A tryptophan on a loop of 2,5-diketo-D-gluconate reductase B marked the site addressed by this 64-residue minibinder. In the starting design, the binder's C-terminal tail lay against that aromatic side chain, while its first and third helices met the surrounding surface, much of it also formed by loops.

Target sequence: MDLPAVGLGTMGIDETEPIARAIELGYRHLDTAQIYENEATVGDAIAASPVDRDDLTVATKLWIDRLAADDVRPGTEASLDRLGLDAVDLLYVHRPRGDYEPASTLSALDAVADAGLTRAVALSNFEPDQLRTARTHLDAPIAAHQVEFHPYFRQDELLADAQEHDYPLVAYSPLAGGKVFDDPVLEDIADKYNSSPATVAIAWLCDHDNVVTIPKASSPAHLRANLAATDLTLDEADVARIEGIDERVELYPE

Starting binder sequence: QPNVSAPSLRVFERLAAIATEEQREQMQAVLDEFQAMDITEDEPDLKTSEFLRRISSIAGVFVA

Predicted starting complex, target first:
């Protein structure tokens, strides 16, 4: 799956206007989920946009209560109804929790892809052993893997798997819940480039082979700043300074 | 403008449905805290993410 370096995470966005604004500004990858309770809002923004559906990459996720084999297709159809779409581009298993059963869940995911309800199947929040097991039960390739990834929480083993198997690792929470804004290393580098700590953190992520990211923002200023990361190239010394940060934070420990 | 968006309240209710009574009380305390905040326009994205992280941590399953 070929994803833009920066997409829009929509968790917590209630209004169509910020999403429609993001599309207007050049965002083409929209990431939602059943549990975010905003698929209809995302769908309204898509419907209001003059950008062709074929030029958008729309992703949603099956929540842990829709992962039993018999629930996968009805759950996917309900998401498509809320989105107002005939198909999504990516359908994730949101977490290997709840009703998740590797063999039966993933066979059902293959079936909805074969039925044309999604272009590709993807995984989120899988540990390395769970990812290897999932690969044995899917006929379709894993098109993406979405995990927490930012300067304070690295994904060395999962990144190596994504690079080996040639799929995007999608980094969520790239701003570490706002921690980047108070980091003296990121502030110094941002000053050097006349930029922001958010832009620097995102540029650092996008400098990794196979990594894309989905920062959330609803203001035009933040939407532009996050997208500006695609135009920023950090030199090797700045990358080494970021990678030398000793502090470690995991926002969503399972 | 509410401090906690309508989608975030629906997430709260979905997690509360699988939570114990003690977990629901803790989640309600978080909701009350965020509803009472003075939120500026510069921070709404970060506050929403923090709200969702805290209620999902209490419920034992993260929505991210």
């Amino acid at each position: 799956m070929d994803l833009p370096a920066v997409g829009l995470g929509t968790m917590g966005i209630d209004e169509t206007e910020p999403i429609a604004r993001a599309i207007e500004l050049g965002y083409r990858h929209l990431d939602t989920a059943q549990i975010y309770e905003n698929e209809a809002t995302v769908g309204d923004a898509i419907a209001a946009s003059p950008v062709d559906r074929d030029d958008l990459t729309v992703a949603t996720k099956l929540w842990i209560d829709r992962l039993a084999a018999d629930d996968v297709r009805p759950g996917t159809e309900a998401s498509l109804d809320r989105l107002g779409l005939d198909a999504v581009d990516l359908l994730y298993v949101h977490r290997p929790r709840g009703d998740y059963e590797p063999a039966s869940t993933l066979s059902a995911l293959d079936a909805v892809a074969d039925a044309g309800l999604t272009r590709a199947v993807a995984l989120s929040n899988f540990e390395p052993d769970q990812l290897r097991t999932a690969r044995t039960h899917l006929d379709a390739p894993i098109a993406a893997h979405q995990v927490e990834f930012h300067p304070y929480f690295r994904q060395d083993e999962l990144l190596a798997d994504a690079q080996e198997h040639d799929y995007p690792l999608v980094a969520y929470s790239p701003l570490a819940g706002g921690k980047v804004f108070d980091d003296p290393v990121l502030e110094d580098i941002a000053d050097k480039y006349n930029s922001s700590p958010a832009t620097v953190a995102i540029a650092w992520l996008c400098d990794h082979d196979n990594v894309v990211t989905i920062p959330k923002a609803s203001s035009p200023a933040h939407l532009r700043a996050n997208l500006a990361a695609t135009d920023l190239t950090l030199d090797e010394a700045d990358v080494a300074r970021i990678e030398g940060i000793d502090e470690r934070v995991e926002l969503y420990p399972e | 403008q509410p401090n906690v968006s309508a989608p975030s309240l629906r997430v709260f209710e979905r997690l509360a449905a699988i939570a114990t009574e003690e977990q629901r009380e803790q989640m309600q305390a978080v909701l009350d805290e965020f509803q009472a905040m003075d939120i500026t326009e510069d921070e709404p994205d970060l506050k929403t993410s923090e709200f969702l992280r805290r209620i999902s941590s209490i419920a034992g399953v993260f929505v991210a």

Every structure and binding effect described here was predicted by computation, and none was measured. Each candidate carried a single edit to the running best and was compared with it.

## Candidate 1: p.Pro7Ser

The edit p.Pro7Ser came out far ahead in the prediction and was carried forward. In the binder's first helix, Pro7 had rested against target Asp14 and Glu37. Serine stayed against Asp14 and added a backbone hydrogen bond to it, while binder Leu46 gained contact with target Phe181. Proline has no amide hydrogen and restricts the backbone, so its removal may have mattered more than the arrival of serine.

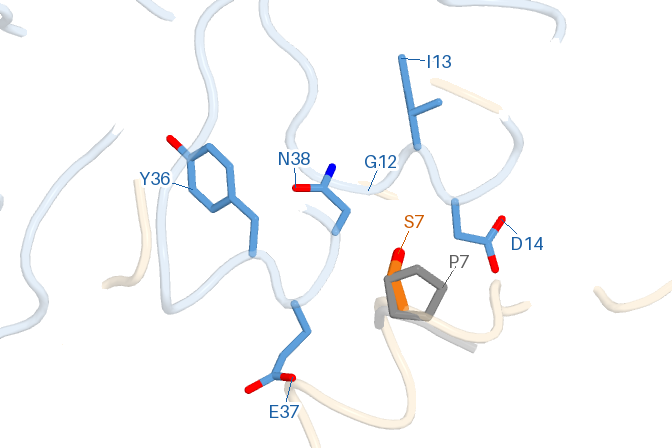
The p.Pro7Ser site, with the old side chain in gray, the new one in orange, and target residues including Asp14 and Glu37 in blue. Only one of the repeated predictions is pictured each time, with dashes for its possible hydrogen bonds; the discussion ignores those that don't recur across predictions.

## Candidate 2: p.Asp45Thr

In the third helix, p.Asp45Thr was predicted to be neutral and was not retained. Binder Asp45 had hydrogen-bonded to target Lys216 and Ser218. Threonine lost those bonds but lay against Lys216, Ala217 and Ser218. Binder Glu43 meanwhile reached target Ala217 and bonded to the Ser218 backbone, which may have compensated.

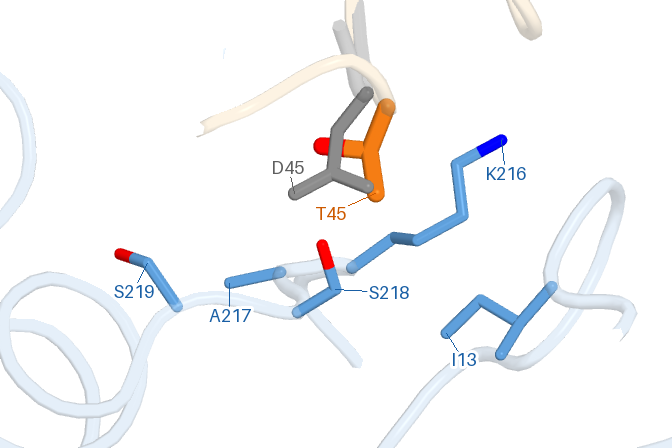
The edit p.Asp45Thr beside target Lys216, Ala217 and Ser218.

## Candidate 3: p.Val63Tyr

The prediction placed p.Val63Tyr far behind the running best. Val63, in the binder's tail, had touched target Ile35 and made a backbone hydrogen bond to target His94. With tyrosine, the binder could not be placed reliably on the target. A plausible inference was that the phenolic ring needed more room than this position offered.

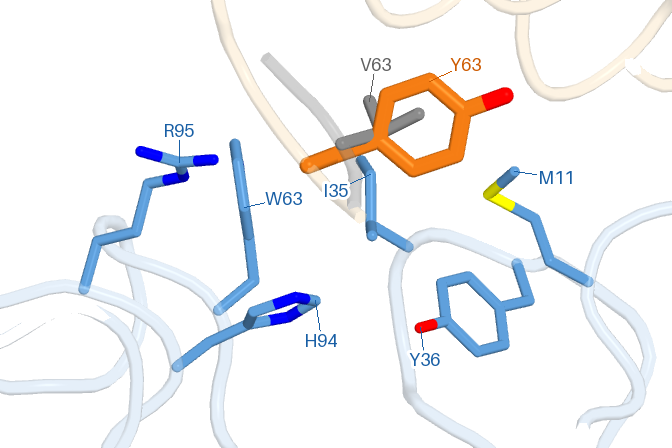
The edit p.Val63Tyr among target Ile35, Tyr36, Trp63 and His94.

## Candidate 4: p.Ala6Arg

With p.Ala6Arg, predicted binding was essentially unchanged, and the running best stood. Alanine and arginine at this first-helix position both made a backbone hydrogen bond to target Asp14. The new positive charge formed no salt bridge, suggesting that the position contributed through its main chain.

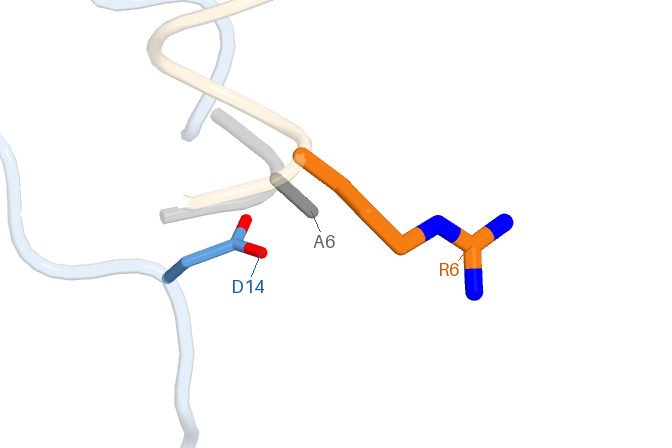
The edit p.Ala6Arg next to target Asp14.

## Candidate 5: p.Phe62Gln

The tail edit p.Phe62Gln came out level in the prediction and was set aside. Phenylalanine had lain along target Tyr252, Pro253 and Glu254, with backbone hydrogen bonds to Arg95 and Glu254. Glutamine preserved only the Arg95 bond and the Tyr252 contact, so the wider reach of the aromatic ring appeared dispensable.

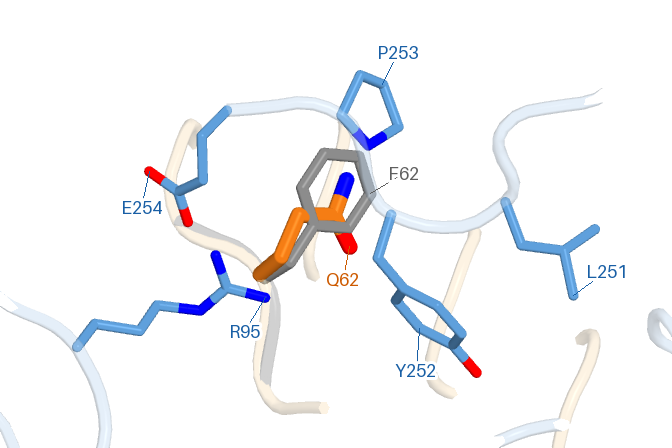
The edit p.Phe62Gln with target Arg95, Tyr252, Pro253 and Glu254.

## Candidate 6: p.Leu52Ser

A deleterious effect was predicted for p.Leu52Ser, and leucine stayed. From the binder's third helix, Leu52 had nestled against target Met11, whereas serine only grazed it. The short, polar side chain probably left uncovered a nonpolar surface that leucine had shielded from water.

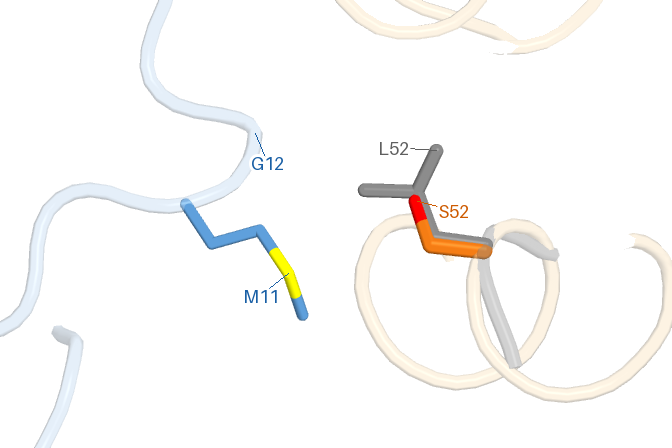
The edit p.Leu52Ser opposite target Met11 and Gly12.

## Candidate 7: p.Phe62Met

The edit p.Phe62Met was neutral in the prediction and was not adopted. Methionine held the backbone bond to target Arg95 and the contacts with Tyr252 and Pro253, but lost the interactions with Glu254. Together with the glutamine variant, it suggested that this tail position accepted varied chemistry while the Arg95 bond and Tyr252 contact persisted.

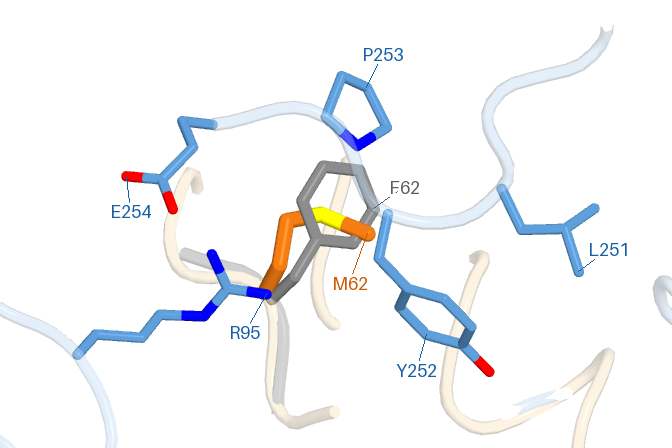
The edit p.Phe62Met near target Arg95, Tyr252 and Pro253.

## Candidate 8: p.Arg10His

The candidate carrying p.Arg10His came out behind in the prediction. Arg10, in the binder's first helix, had leaned on target Glu37 and hydrogen-bonded to its backbone. Histidine kept the contact without the bond, probably because it lacked arginine's reach. Being mostly uncharged, it may also have suited this acidic surface less well. Elsewhere, binder Ser7 gained contact with target Glu37, and binder Leu46 parted from target Phe181.

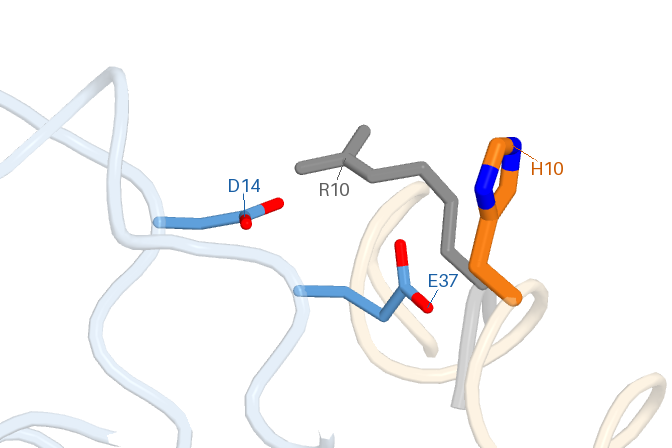
The edit p.Arg10His with target Asp14 and Glu37.

## Candidate 9: p.Arg14Gly

The edit p.Arg14Gly was predicted to be strongly deleterious. Binder Arg14 had formed salt bridges with target Glu37 and Asp65, bonded to the Gln34 backbone and touched Ile35, although it also lay near the like-charged target Arg66. The glycine variant yielded no dependable model of the complex. Loss of the side chain presumably dismantled this network, and glycine's flexibility may also have loosened the first helix.

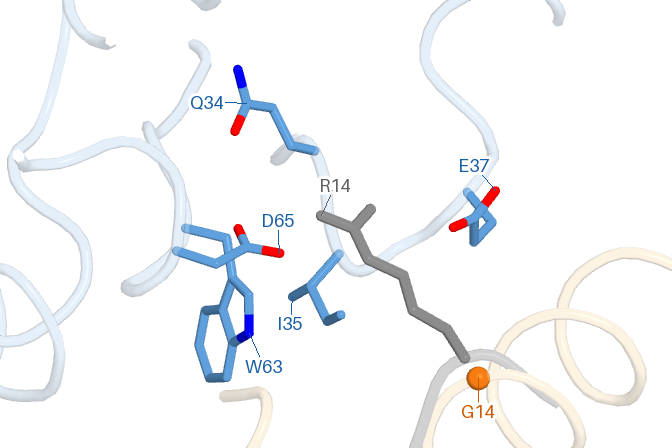
The edit p.Arg14Gly amid target Gln34, Ile35, Glu37 and Asp65.

## Candidate 10: p.Arg14Leu

At the same position, p.Arg14Leu fell behind the running best in the prediction. Leucine touched target Glu37, as binder Ser7 now did, but offered neither the salt bridges nor the bond to target Gln34. Its helix preference and residual contact might explain why the penalty was smaller than glycine's. Both results pointed to a need for arginine's long, charged side chain.

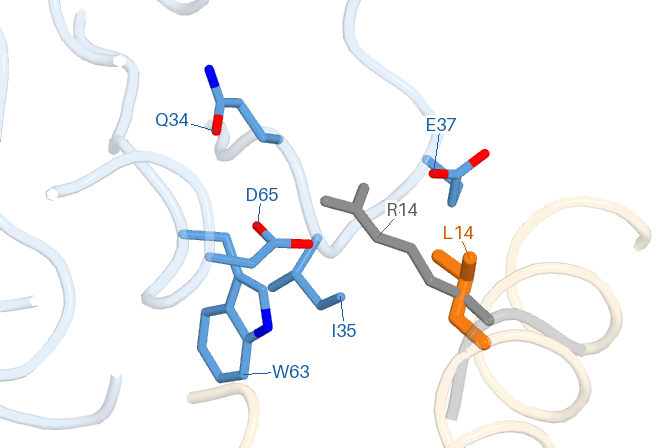
The edit p.Arg14Leu facing target Gln34, Glu37 and Asp65.

## Candidate 11: p.Ser7Met

No appreciable change was predicted for p.Ser7Met, so serine remained. Methionine gave up the backbone bond to target Asp14 but spread across Gly12, Ile13, Asp14, Glu37 and Asn38. Binder Ser5 gained a hydrogen bond to Asp14 as binder Ala6 lost its own, and binder Val11 and Asp45 separated from target Tyr36 and Ala217, respectively. Gains and losses apparently balanced, consistent with proline having been the main liability here.

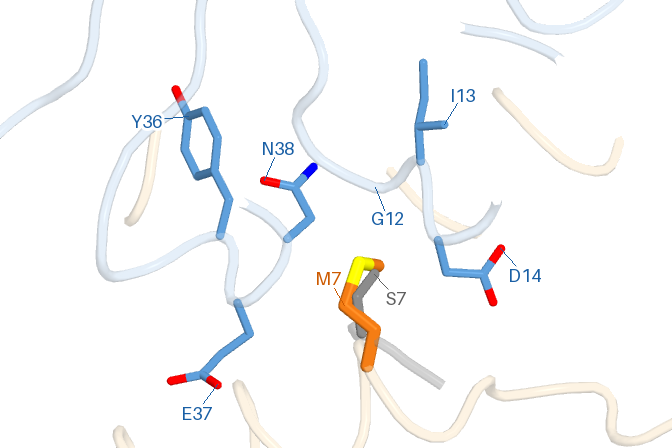
The edit p.Ser7Met among target Gly12, Ile13, Asp14, Glu37 and Asn38.

## Candidate 12: p.Asp45Asn

In the prediction, p.Asp45Asn was deleterious, and it was discarded. Asparagine retained the backbone bond to target Lys216 and a hydrogen bond to Ser218. It lost the bond to the Ser218 backbone and rested on Lys216 instead of Ala217 and Ser218. Loss of charge alone could not explain the result, because uncharged threonine had been tolerated. One possible difference was that binder Glu43 made no compensating contacts here.

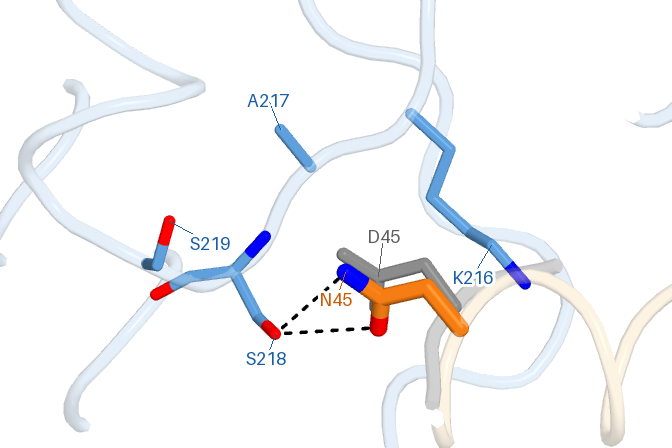
The edit p.Asp45Asn beside target Lys216 through Ser219.

## Candidate 13: p.Ala64Phe

At the binder's C terminus, p.Ala64Phe tied with the running best in the prediction and was not kept. Phenylalanine preserved the backbone bonds to target His94, Arg95 and Asn125 and the contacts with Tyr172 and Tyr252, and also reached Met11. Among other shifts, binder Asp45 gained a salt bridge with target Lys216, while binder Ser49 lost its bond to that lysine. The ring fitted, but the backbone seemed to do the anchoring.

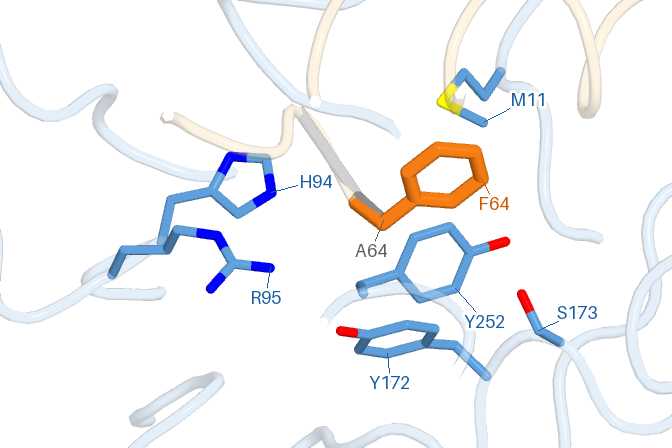
The edit p.Ala64Phe with target Met11, His94, Arg95, Tyr172 and Tyr252.

## Candidate 14: p.Ser49Leu

The predicted effect of p.Ser49Leu was neutral, leaving the running best in place. This third-helix serine had hydrogen-bonded to target Lys216. Leucine instead lay against Lys216 and Met11, and binder Asp45 formed a salt bridge with the lysine. These additions may have offset the missing hydroxyl bond.

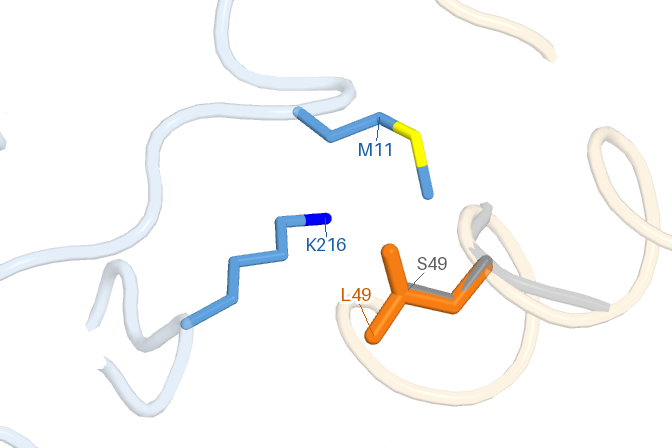
The edit p.Ser49Leu near target Met11 and Lys216.

## Candidate 15: p.Arg53Glu

The charge reversal p.Arg53Glu came out far behind in the prediction. Arg53, in the binder's third helix, had stretched along target Leu251 and Tyr252, whereas glutamate reached only Tyr252. That modest loss did not explain so large a penalty. Repulsion from Glu254 on the same target loop was conceivable, but no such contact was seen.

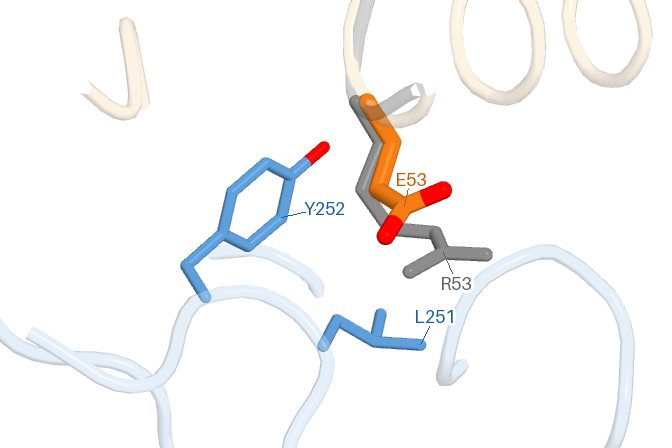
The edit p.Arg53Glu alongside target Leu251 and Tyr252.

## Candidate 16: p.Val63Trp

For p.Val63Trp, the predicted effect was severely deleterious. Valine had sat against target Ile35 with its backbone bonded to His94, but the tryptophan variant had no trustworthy placement from which to read contacts. Its agreement with the tyrosine result supported the inference that a large aromatic group crowded the tail out of position.

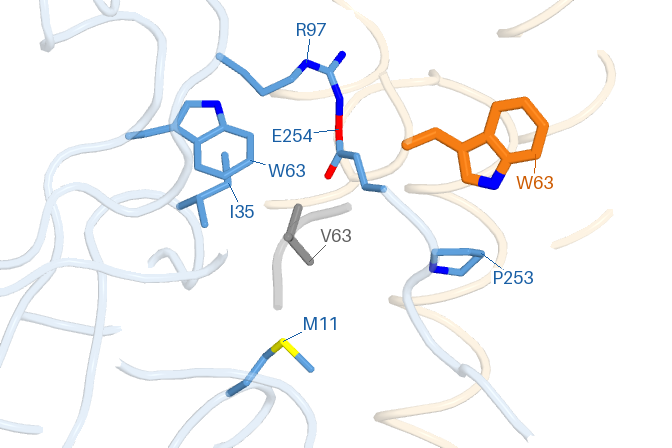
The p.Val63Trp variant laid onto the earlier design's pose, with target Met11, Ile35, Trp63 and Arg97.

## Candidate 17: p.Ala6Asn

The edit p.Ala6Asn came out neither ahead nor behind in the prediction, and alanine stayed. The backbone hydrogen bond to target Asp14 persisted, and the amide side chain added no contact. As with arginine, side-chain identity seemed to matter little at this point in the first helix.

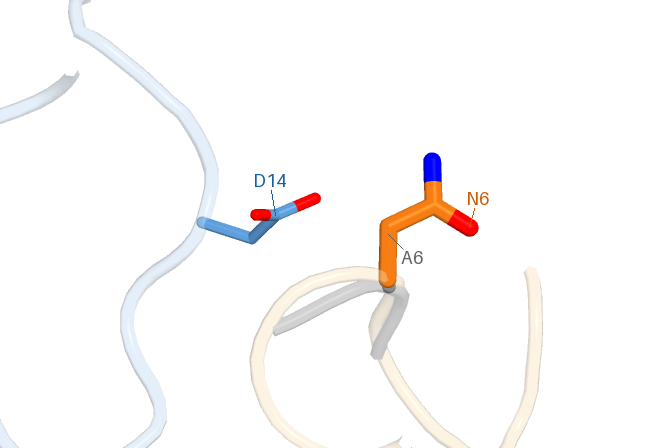
The edit p.Ala6Asn beside target Asp14.

## Candidate 18: p.Ser5Asn

The edit p.Ser5Asn was predicted to be beneficial and entered the running best. In the loop before the first helix, serine had simply touched target Asp14. Asparagine kept that contact and hydrogen-bonded to the backbone of target Gly12, a plausible source of the gain given its longer reach. Binder Ser7 and Val63 also met target Glu37 and Trp63, respectively, while binder Leu46 left target Phe181.

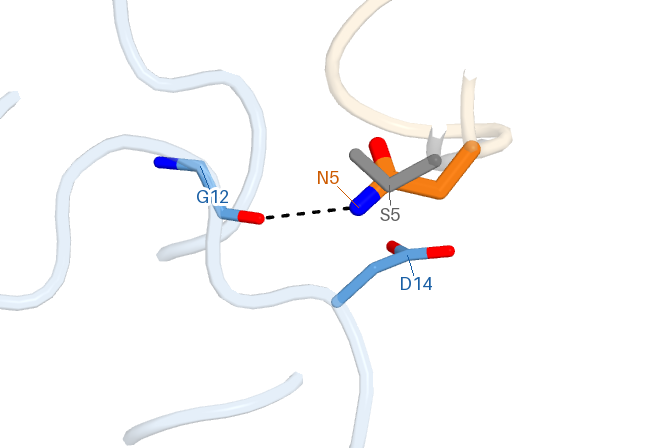
The edit p.Ser5Asn with target Gly12 and Asp14.

## The overall best and the target's preferences

The overall best combined p.Pro7Ser and p.Ser5Asn. It came out far ahead of the starting design in the prediction, and its interface was modelled with confidence.

Final binder sequence: QPNVNASSLRVFERLAAIATEEQREQMQAVLDEFQAMDITEDEPDLKTSEFLRRISSIAGVFVA

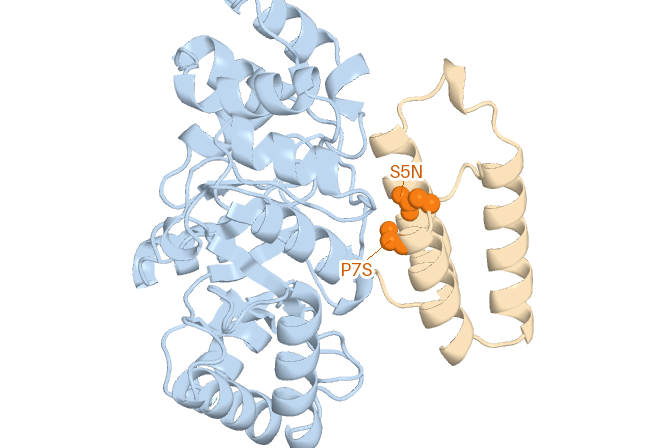
The whole final complex, with the target in pale blue, the binder in pale orange, and the side chains changed by p.Ser5Asn and p.Pro7Ser as orange spheres.

Against the target's acidic residues Asp14, Glu37 and Asp65, the predictions favored arginine at binder positions 10 and 14. Nearby, they preferred asparagine at position 5, able to reach the target backbone, and serine or methionine over proline at position 7. In the binder's third helix, they favored a hydrophobic Leu52 against target Met11 and a long Arg53 along target Leu251 and Tyr252. Binder position 45, facing target Lys216 to Ser218, did better with aspartate or threonine than with asparagine.

In the tail, the favored arrangement was a compact Val63 beside target Ile35 and Trp63, with the binder's backbone bonded to target His94, Arg95, Arg97 and Asn125. Binder positions 6, 49, 62 and 64 tolerated the alternatives tried without benefiting from them. The predictions weighed against histidine at binder position 10, leucine at 14 and serine at 52, and most heavily against proline at 7, glycine at 14, glutamate at 53 and a large aromatic side chain at 63.